Q: What surface of the target does this binder cover?

A: The target is a DCL family protein from Betaproteobacteria. The binder, a 76-residue miniprotein, lays its two helices across two target helices and a loop bearing a phenylalanine. All structures and effects described here are a model's predictions, plausible but unverified by experiment.

Q: Here is the target: MARKKPIVLETISFDTQTLALNFFHEMLQRYVPGEQVMPEDTLHLAELFKRHPTYLSKVGPGVKYFEVMPEQFNSQCFCAVLNDGTKEGFSYRKCVTQKGD

And here is the starting binder: HGYDPLSPEERQYRIAILQMLYREIMAMAKLIRQRIAFLERQGDGGSPEGRRTKRFLRDLMEEAAIVMALLQEAQQ

Computed backbone of the complex, before any changes:
């Protein structure tokens, strides 16, 4: 029996990478650049961000909240706003597809 | 014509998601390659911007490869 490759976060789980990719894609589409991410979405996004391959270097002084920022090439991305006021944009796709352990 | 053990609706749903994501990634990659080519022509391929842009492309191409593998699995 072939095993699925689920994405398991503390706050939500997905049976496959495809479902996780779609969930965060649709989440991102609900915002425009400059908007702060709503509290319920923040719970899931905070857990996803921990999967980013450079998380430790990006997290620095800790995350205060998330927002959406413009990205190069006619796109937008999520952004972690840190406690010291710096902003760290990141790819939700990279967080989902990052191999864990 | 092969059959997938998923329902036809579930299979098409996953295929549609993956196709949309692949198109988005590849469209962005095209613009990035154009930017890299421009930077190389200006002698700036090794600059901080050049290195960041090449790494961004590499990350996107890794993401594209994973999406394509998922798409190929869903189409089989």
């Amino acid at each position: 029996m072939a095993r699925k490759k689920p994405i398991v976060l503390e706050t939500i789980s997905f049976d496959t990478q495809t479902l996780a990719l779609n969930f965060f894609h649709e989440m991102l589409q609900r915002y425009v650049p400059g908007e702060q991410v709503m509290p319920e979405d923040t719970l899931h996004l905070a857990e996803l961000f921990k999967r980013h391959p450079t998380y430790l270097s990006k997290v620095g002084p800790g995350v205060k909240y998330f927002e959406v920022m413009p990205e190069q090439f006619n796109s937008q991305c999520f952004c972690a706003v840190l406690n010291d006021g710096t902003k760290e944009g990141f790819s939700y796709r990279k967080c989902v597809t990052q191999k864990g352990d | 014509h092969g059959y997938d053990p998923l329902s036809p609706e579930e299979r098409q749903y996953r295929i549609a998601i993956l196709q949309m994501l692949y198109r988005e990634i590849m469209a962005m990659a095209k613009l990035i390659r154009q930017r890299i080519a421009f930077l190389e022509r200006q002698g700036d391929g090794g600059s901080p911007e050049g290195r960041r842009t090449k790494r961004f492309l590499r990350d996107l191409m890794e993401e594209a490869a994973i999406v394509m593998a998922l798409l190929q699995e869903a189409q089989q």

Does binding get better or worse with Leu31Ile in the binder?

A: Most likely neither. On the first helix, leucine only grazes target Phe73. Isoleucine rests against it, and binder Leu6 picks up target Met1, but neither contact brings a clear benefit. The start remains the working design.

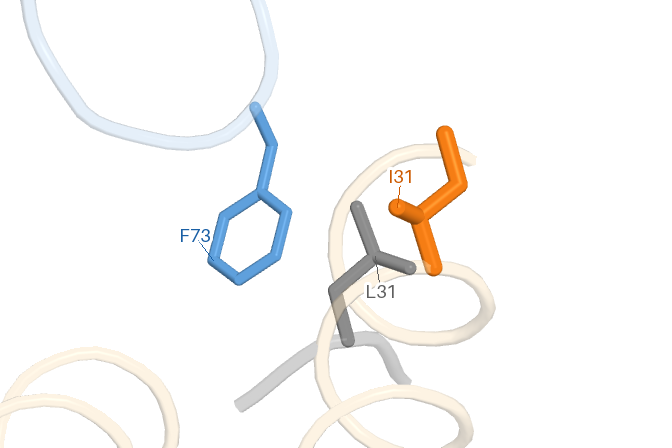
Leu31Ile beside target Phe73, with the old side chain gray, the new one orange and target residues blue. Each close-up shows one of several predicted models, with close polar atoms joined by dashes; the discussion ignores those that don't recur across predictions.

Q: Suppose Glu63Arg is introduced. What happens?

A: Binding probably weakens greatly. Glu63, on the second helix, hydrogen-bonds to target Ser91 and forms a salt bridge with target Arg93. With arginine, the binder has no reliable placement, plausibly because attraction turns to repulsion. Glutamate stays.

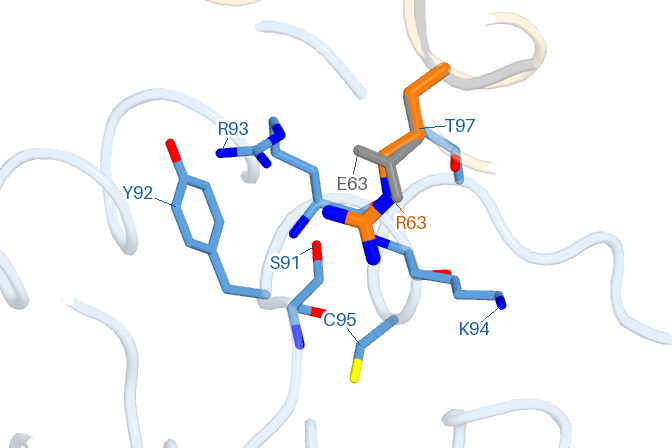
Glu63Arg overlaid on the earlier pose, near target Ser91, Arg93 and Lys94.

Q: Is Arg35Ile predicted to improve on the working design?

A: No, it is a large step backward. Arg35, on the first helix, lies against target Phe73, and the variant finds no convincing pose. A short, branched side chain may be unable to cover the ring as arginine does.

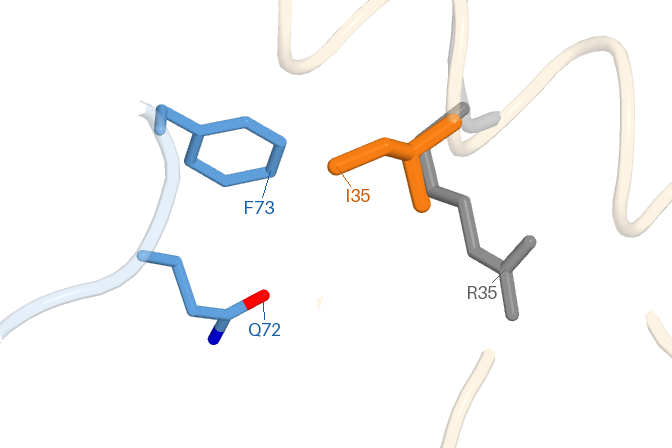
Arg35Ile overlaid on the earlier pose, near target Gln72 and Phe73.

Q: Is the Arg14Gln variant going to bind worse?

A: No, far better, by prediction. On the first helix, arginine touches target Thr16 and Thr18. Glutamine keeps both contacts, hydrogen-bonds to Thr16 and reaches target Leu19, while binder Tyr3 engages target Arg3, Lys4 and Lys5. A shorter, neutral amide may fit better near this positively charged stretch. This becomes the working design.

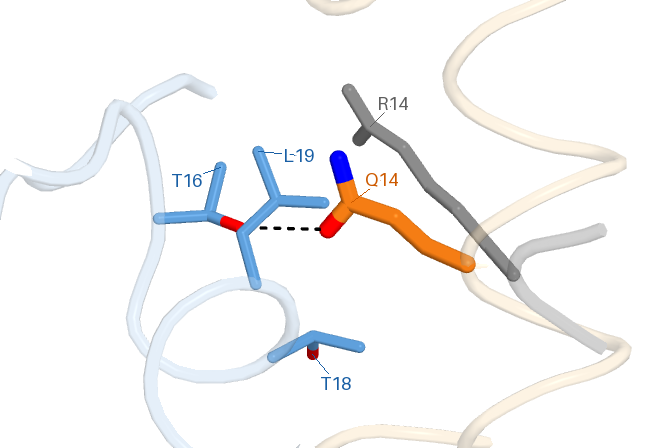
Arg14Gln with target Thr16, Thr18 and Leu19.

Q: Which way does affinity move with Pro5Arg?

A: It is expected to stay put. This loop proline skims target residues 2 to 4. Arginine hydrogen-bonds to the backbone of target Met1, but approaches the like charge of target Arg3, and binder Tyr3 loses its new contacts. These effects may cancel, and proline stays.

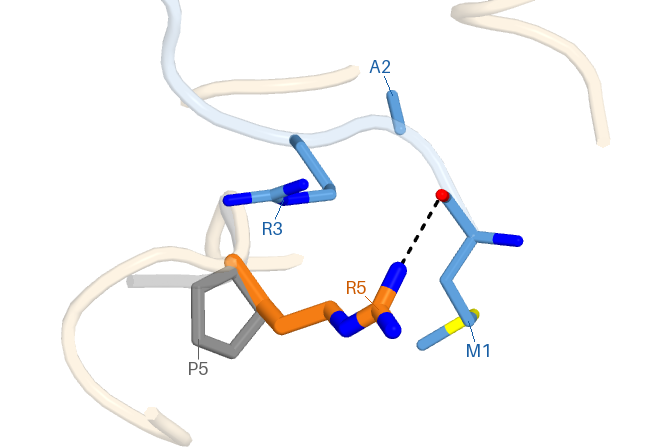
Pro5Arg with target Met1, Ala2 and Arg3.

Q: How would you evaluate the effect of Leu60Phe?

A: It has no discernible effect on predicted affinity. Either side chain on the second helix only brushes target Arg93, so the larger ring adds little. Leucine is retained.

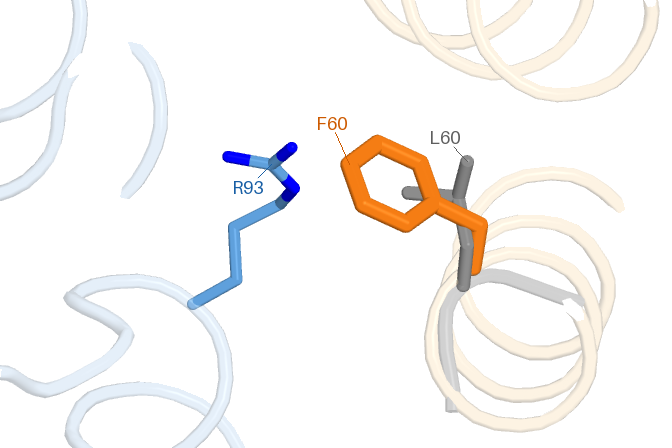
Leu60Phe with target Arg93.

Q: With Pro5Gly, does the hold on the target get weaker or stronger?

A: Most likely neither. Glycine gives up proline's faint contacts, and binder Tyr3 and Asp4 lose backbone hydrogen bonds to target Arg3 and Lys4. That suggests this loop contributes little. The working design stands.

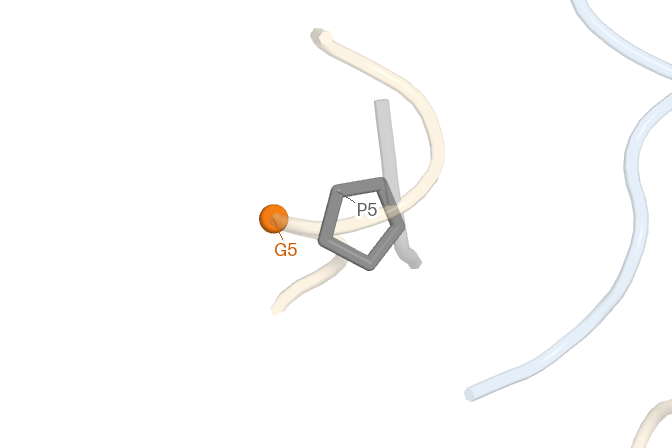
Pro5Gly, with the old binder overlaid on the new pose.

Q: What happens if Leu18Thr is introduced?

A: Binding probably weakens. Leu18, on the binder's first helix, nestles against target Thr18. Threonine makes a hydrogen bond there instead, and binder Leu70 gains target Gln17, but binder Gln14 loses target Leu19. Nonpolar packing seems worth more here than the new bond, so leucine stays.

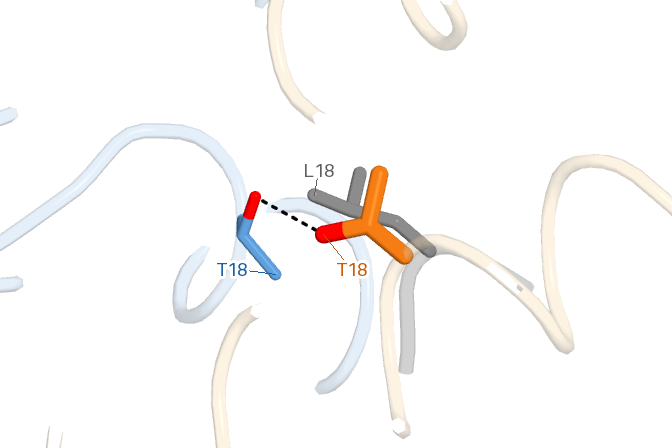
Binder change Leu18Thr with the target's Thr18.

Q: Is Glu62Pro an improvement on the working design?

A: No, it is predicted to be far worse, with no dependable pose. Glu62 hardly reaches target Gly100 and Asp101, so lost contacts explain little. Proline lacks the backbone NH needed for helical hydrogen bonding and probably disrupts the second helix.

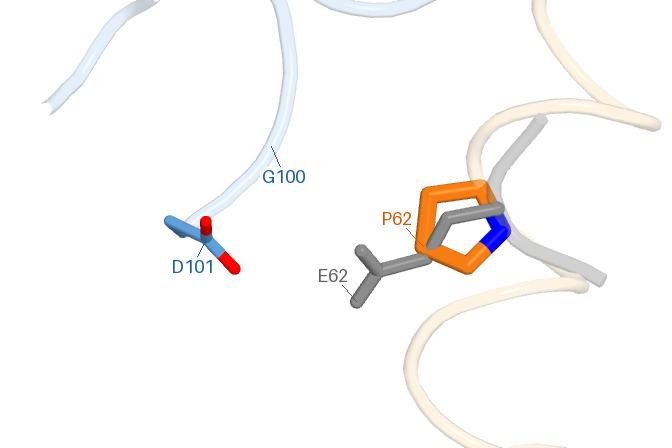
Glu62Pro overlaid on the earlier pose, near target Gly100 and Asp101.

Q: Will Ile17Thr bind the target worse?

A: Yes, much worse in the model. Both residues, on the first helix, touch target Thr18 and Asn22. However, binder Gln14 switches its hydrogen bond from target Thr16 to Thr18 and loses target Leu19. A new bond from binder Tyr13 to target Asn22 apparently cannot offset that shift and the smaller nonpolar surface. Isoleucine stays.

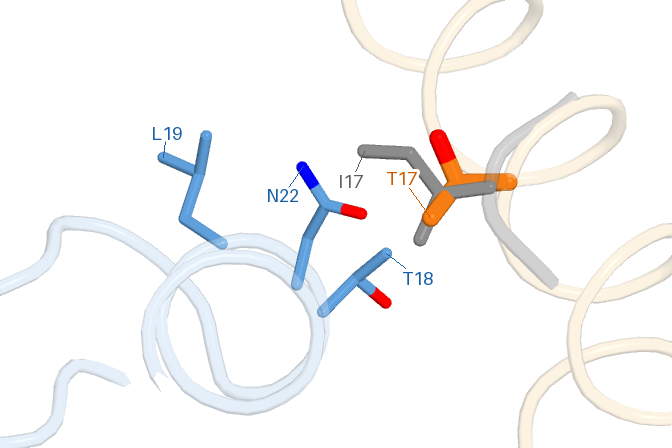
Ile17Thr with target Thr18, Leu19 and Asn22.

Q: In which direction does Glu24Gly move affinity?

A: Sharply downward, the prediction says. Glu24 leans on target His25 and hydrogen-bonds to it. Glycine makes no lasting contact, and binder Gln14 again loses target Leu19. Glycine's flexibility may also loosen the first helix. The change is dropped.

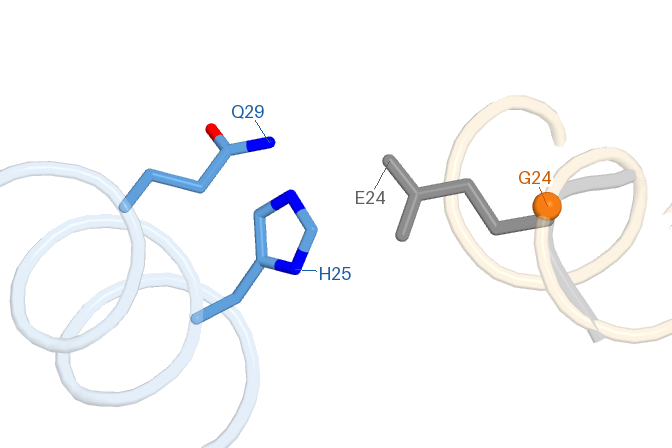
Glu24Gly with target His25 and Gln29.

Q: What is the effect of Met28Leu on affinity?

A: Predicted affinity increases, and the change joins the working design. Both side chains sit on the first helix against target Phe73, so the contacts do not explain the gain. Leucine, being less flexible, may cost less to hold in place.

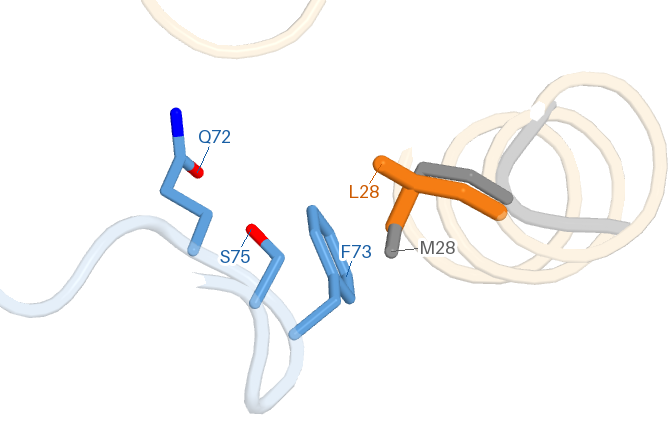
Met28Leu with target Gln72, Phe73 and Ser75.

Q: Is binding better or worse with Tyr13Arg?

A: Most likely neither. Tyrosine, on the first helix, rests on target Leu19, which arginine scarcely reaches. Binder Gln14 also loses Leu19 but gains a hydrogen bond to target Thr18, perhaps compensating. Tyrosine stays.

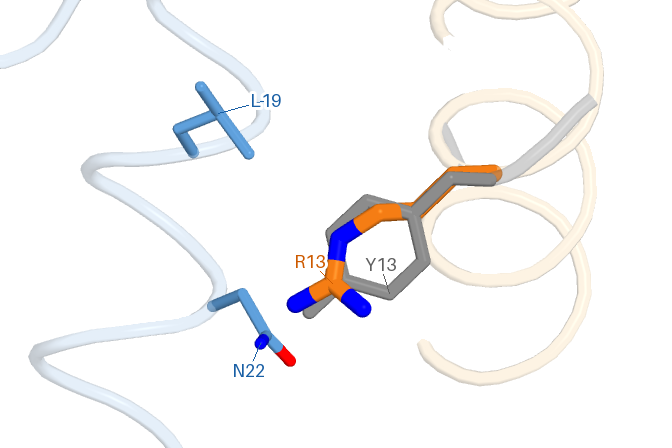
Tyr13Arg with target Leu19 and Asn22.

Q: Suppose the next step is Glu63Trp. What happens to binding?

A: It probably weakens severely, and no trustworthy pose emerges. Bulky, neutral tryptophan cannot form the salt bridge to target Arg93 and is unlikely to keep the bond to target Ser91. Since arginine also fares badly, losing glutamate may matter more than what replaces it.

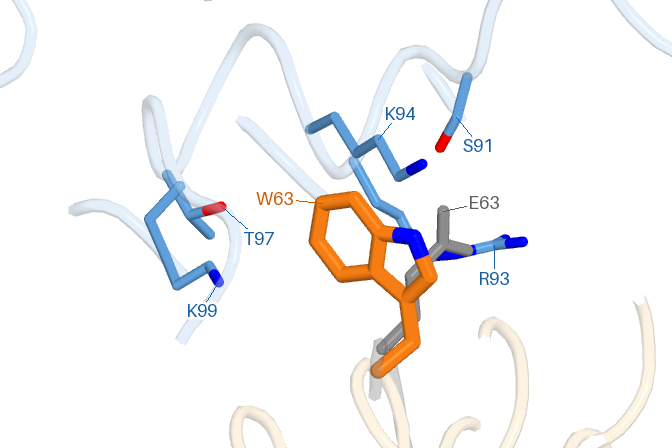
Glu63Trp overlaid on the earlier pose, near target Ser91, Arg93 and Lys94.

Q: Does Arg35Ser improve on the working design?

A: No, the prediction is a major setback, with the binder's placement uncertain. Serine is probably too short to cover target Phe73. Neither it nor nonpolar isoleucine substitutes for arginine, suggesting that reach or positive charge matters beside the ring.

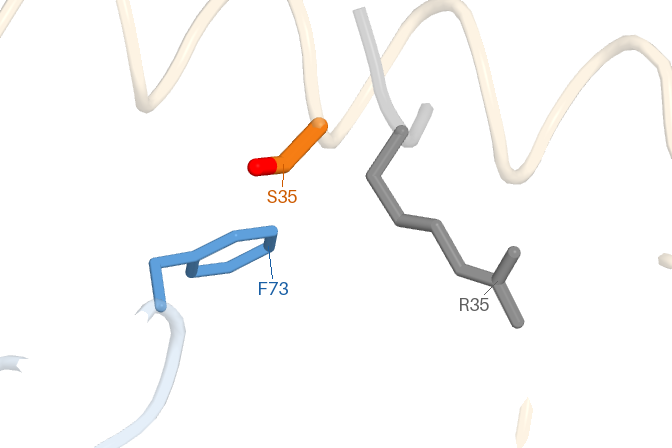
Arg35Ser overlaid on the earlier pose, near target Phe73.

Q: Is Leu6Asp going to bind worse?

A: No, about equally, as modelled. In the binder's loop, Leu6 contacts target Ala2, Arg3 and Lys4 and shares a backbone hydrogen bond with Ala2. Aspartate holds none of these, and binder Tyr3 loses contacts too, while binder Tyr13 gains a bond to target Asn22. The loop again looks tolerant, and leucine stays.

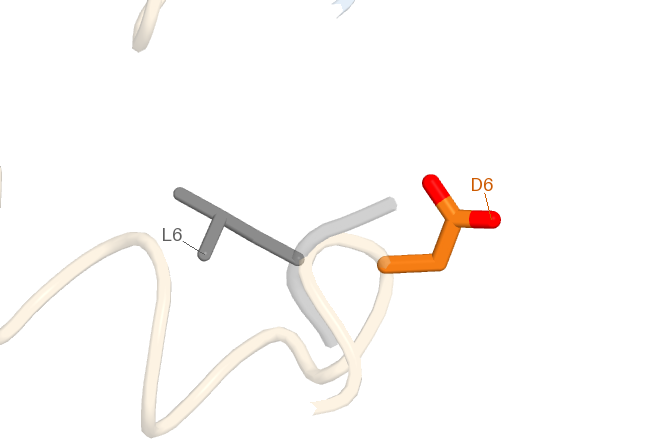
Leu6Asp, with the old binder overlaid on the new pose.

Q: Which way does affinity go with Ile32Ala?

A: Upward, by prediction, so this becomes the working design. Alanine, on the first helix, touches target Phe73 as isoleucine does. Binder Thr53 gains a hydrogen bond to target Gln72, and binder Glu73 a salt bridge to target Lys5, although binder Leu28 leaves Phe73 and binder Asp59 nears the like charge of target Asp101. The smaller side chain may let the surfaces settle together differently.

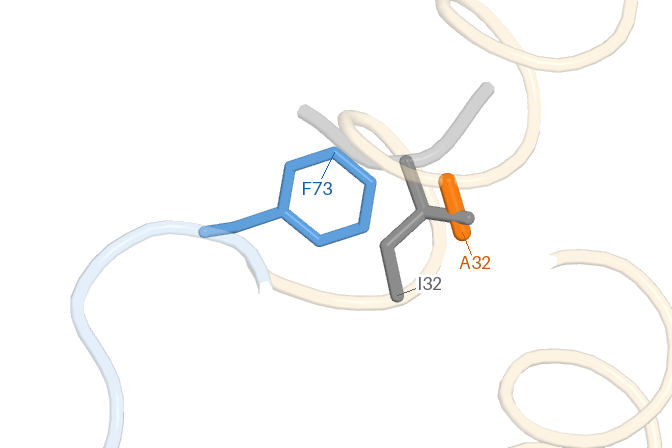
Ile32Ala with target Phe73.

Q: How does Met20Thr affect affinity?

A: No clear effect is predicted. Methionine, on the first helix, lies against target His25, whereas threonine makes no stable contact. Binder Glu24 now presses on that histidine, possibly making up the difference. Methionine stays.

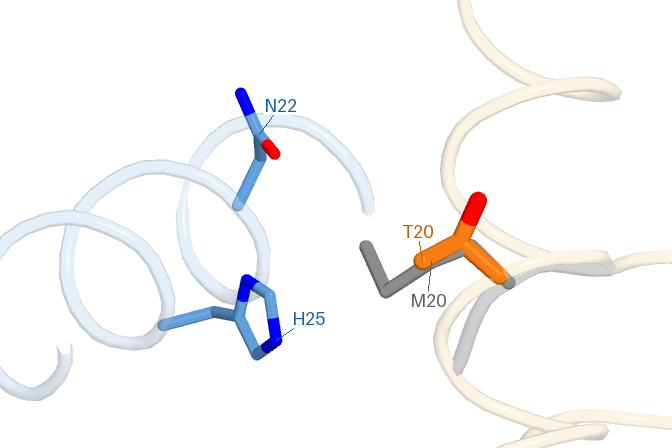
Met20Thr with target Asn22 and His25.

Q: Which design comes out best overall?

A: The one carrying Arg14Gln, Met28Leu and Ile32Ala. It is predicted to bind far better than the start, and its interface is modelled with confidence.

Its sequence is: HGYDPLSPEERQYQIAILQMLYREIMALAKLARQRIAFLERQGDGGSPEGRRTKRFLRDLMEEAAIVMALLQEAQQ

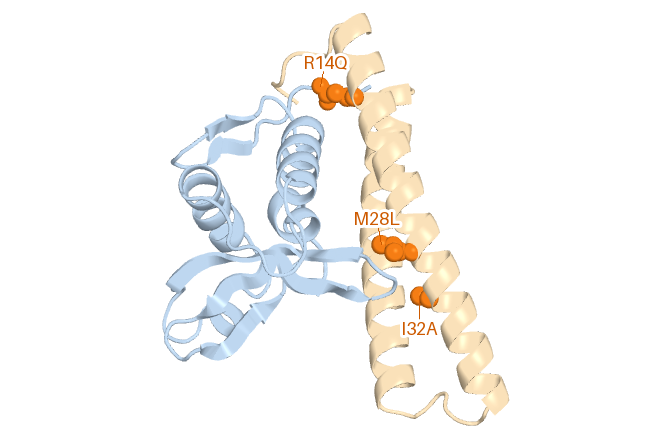
The whole final complex, with the target pale blue, the binder pale orange and the side chains that differ from the start as orange spheres.

Q: So what does this target want from a binder?

A: Along the target's stretch from Thr16 to His25, the predictions favor glutamine at binder position 14, nonpolar Ile17 and Leu18 against target Thr18, and Glu24 bonded to target His25. Around target Phe73, they favor leucine at 28, a small alanine at 32 and the long, charged Arg35. On the binder's second helix, they favor acidic Glu63 facing target Ser91 and Arg93. Binder Asp59 pairs with target Lys94 nearby, though no step tests it.

Binder positions 5, 6, 13, 20, 31 and 60 tolerate the substitutions tried, even as contacts come and go. The predictions argue against replacing Arg35 or Glu63, trading nonpolar packing for threonine at 17 or 18, and putting glycine at 24 or proline at 62 within the helices.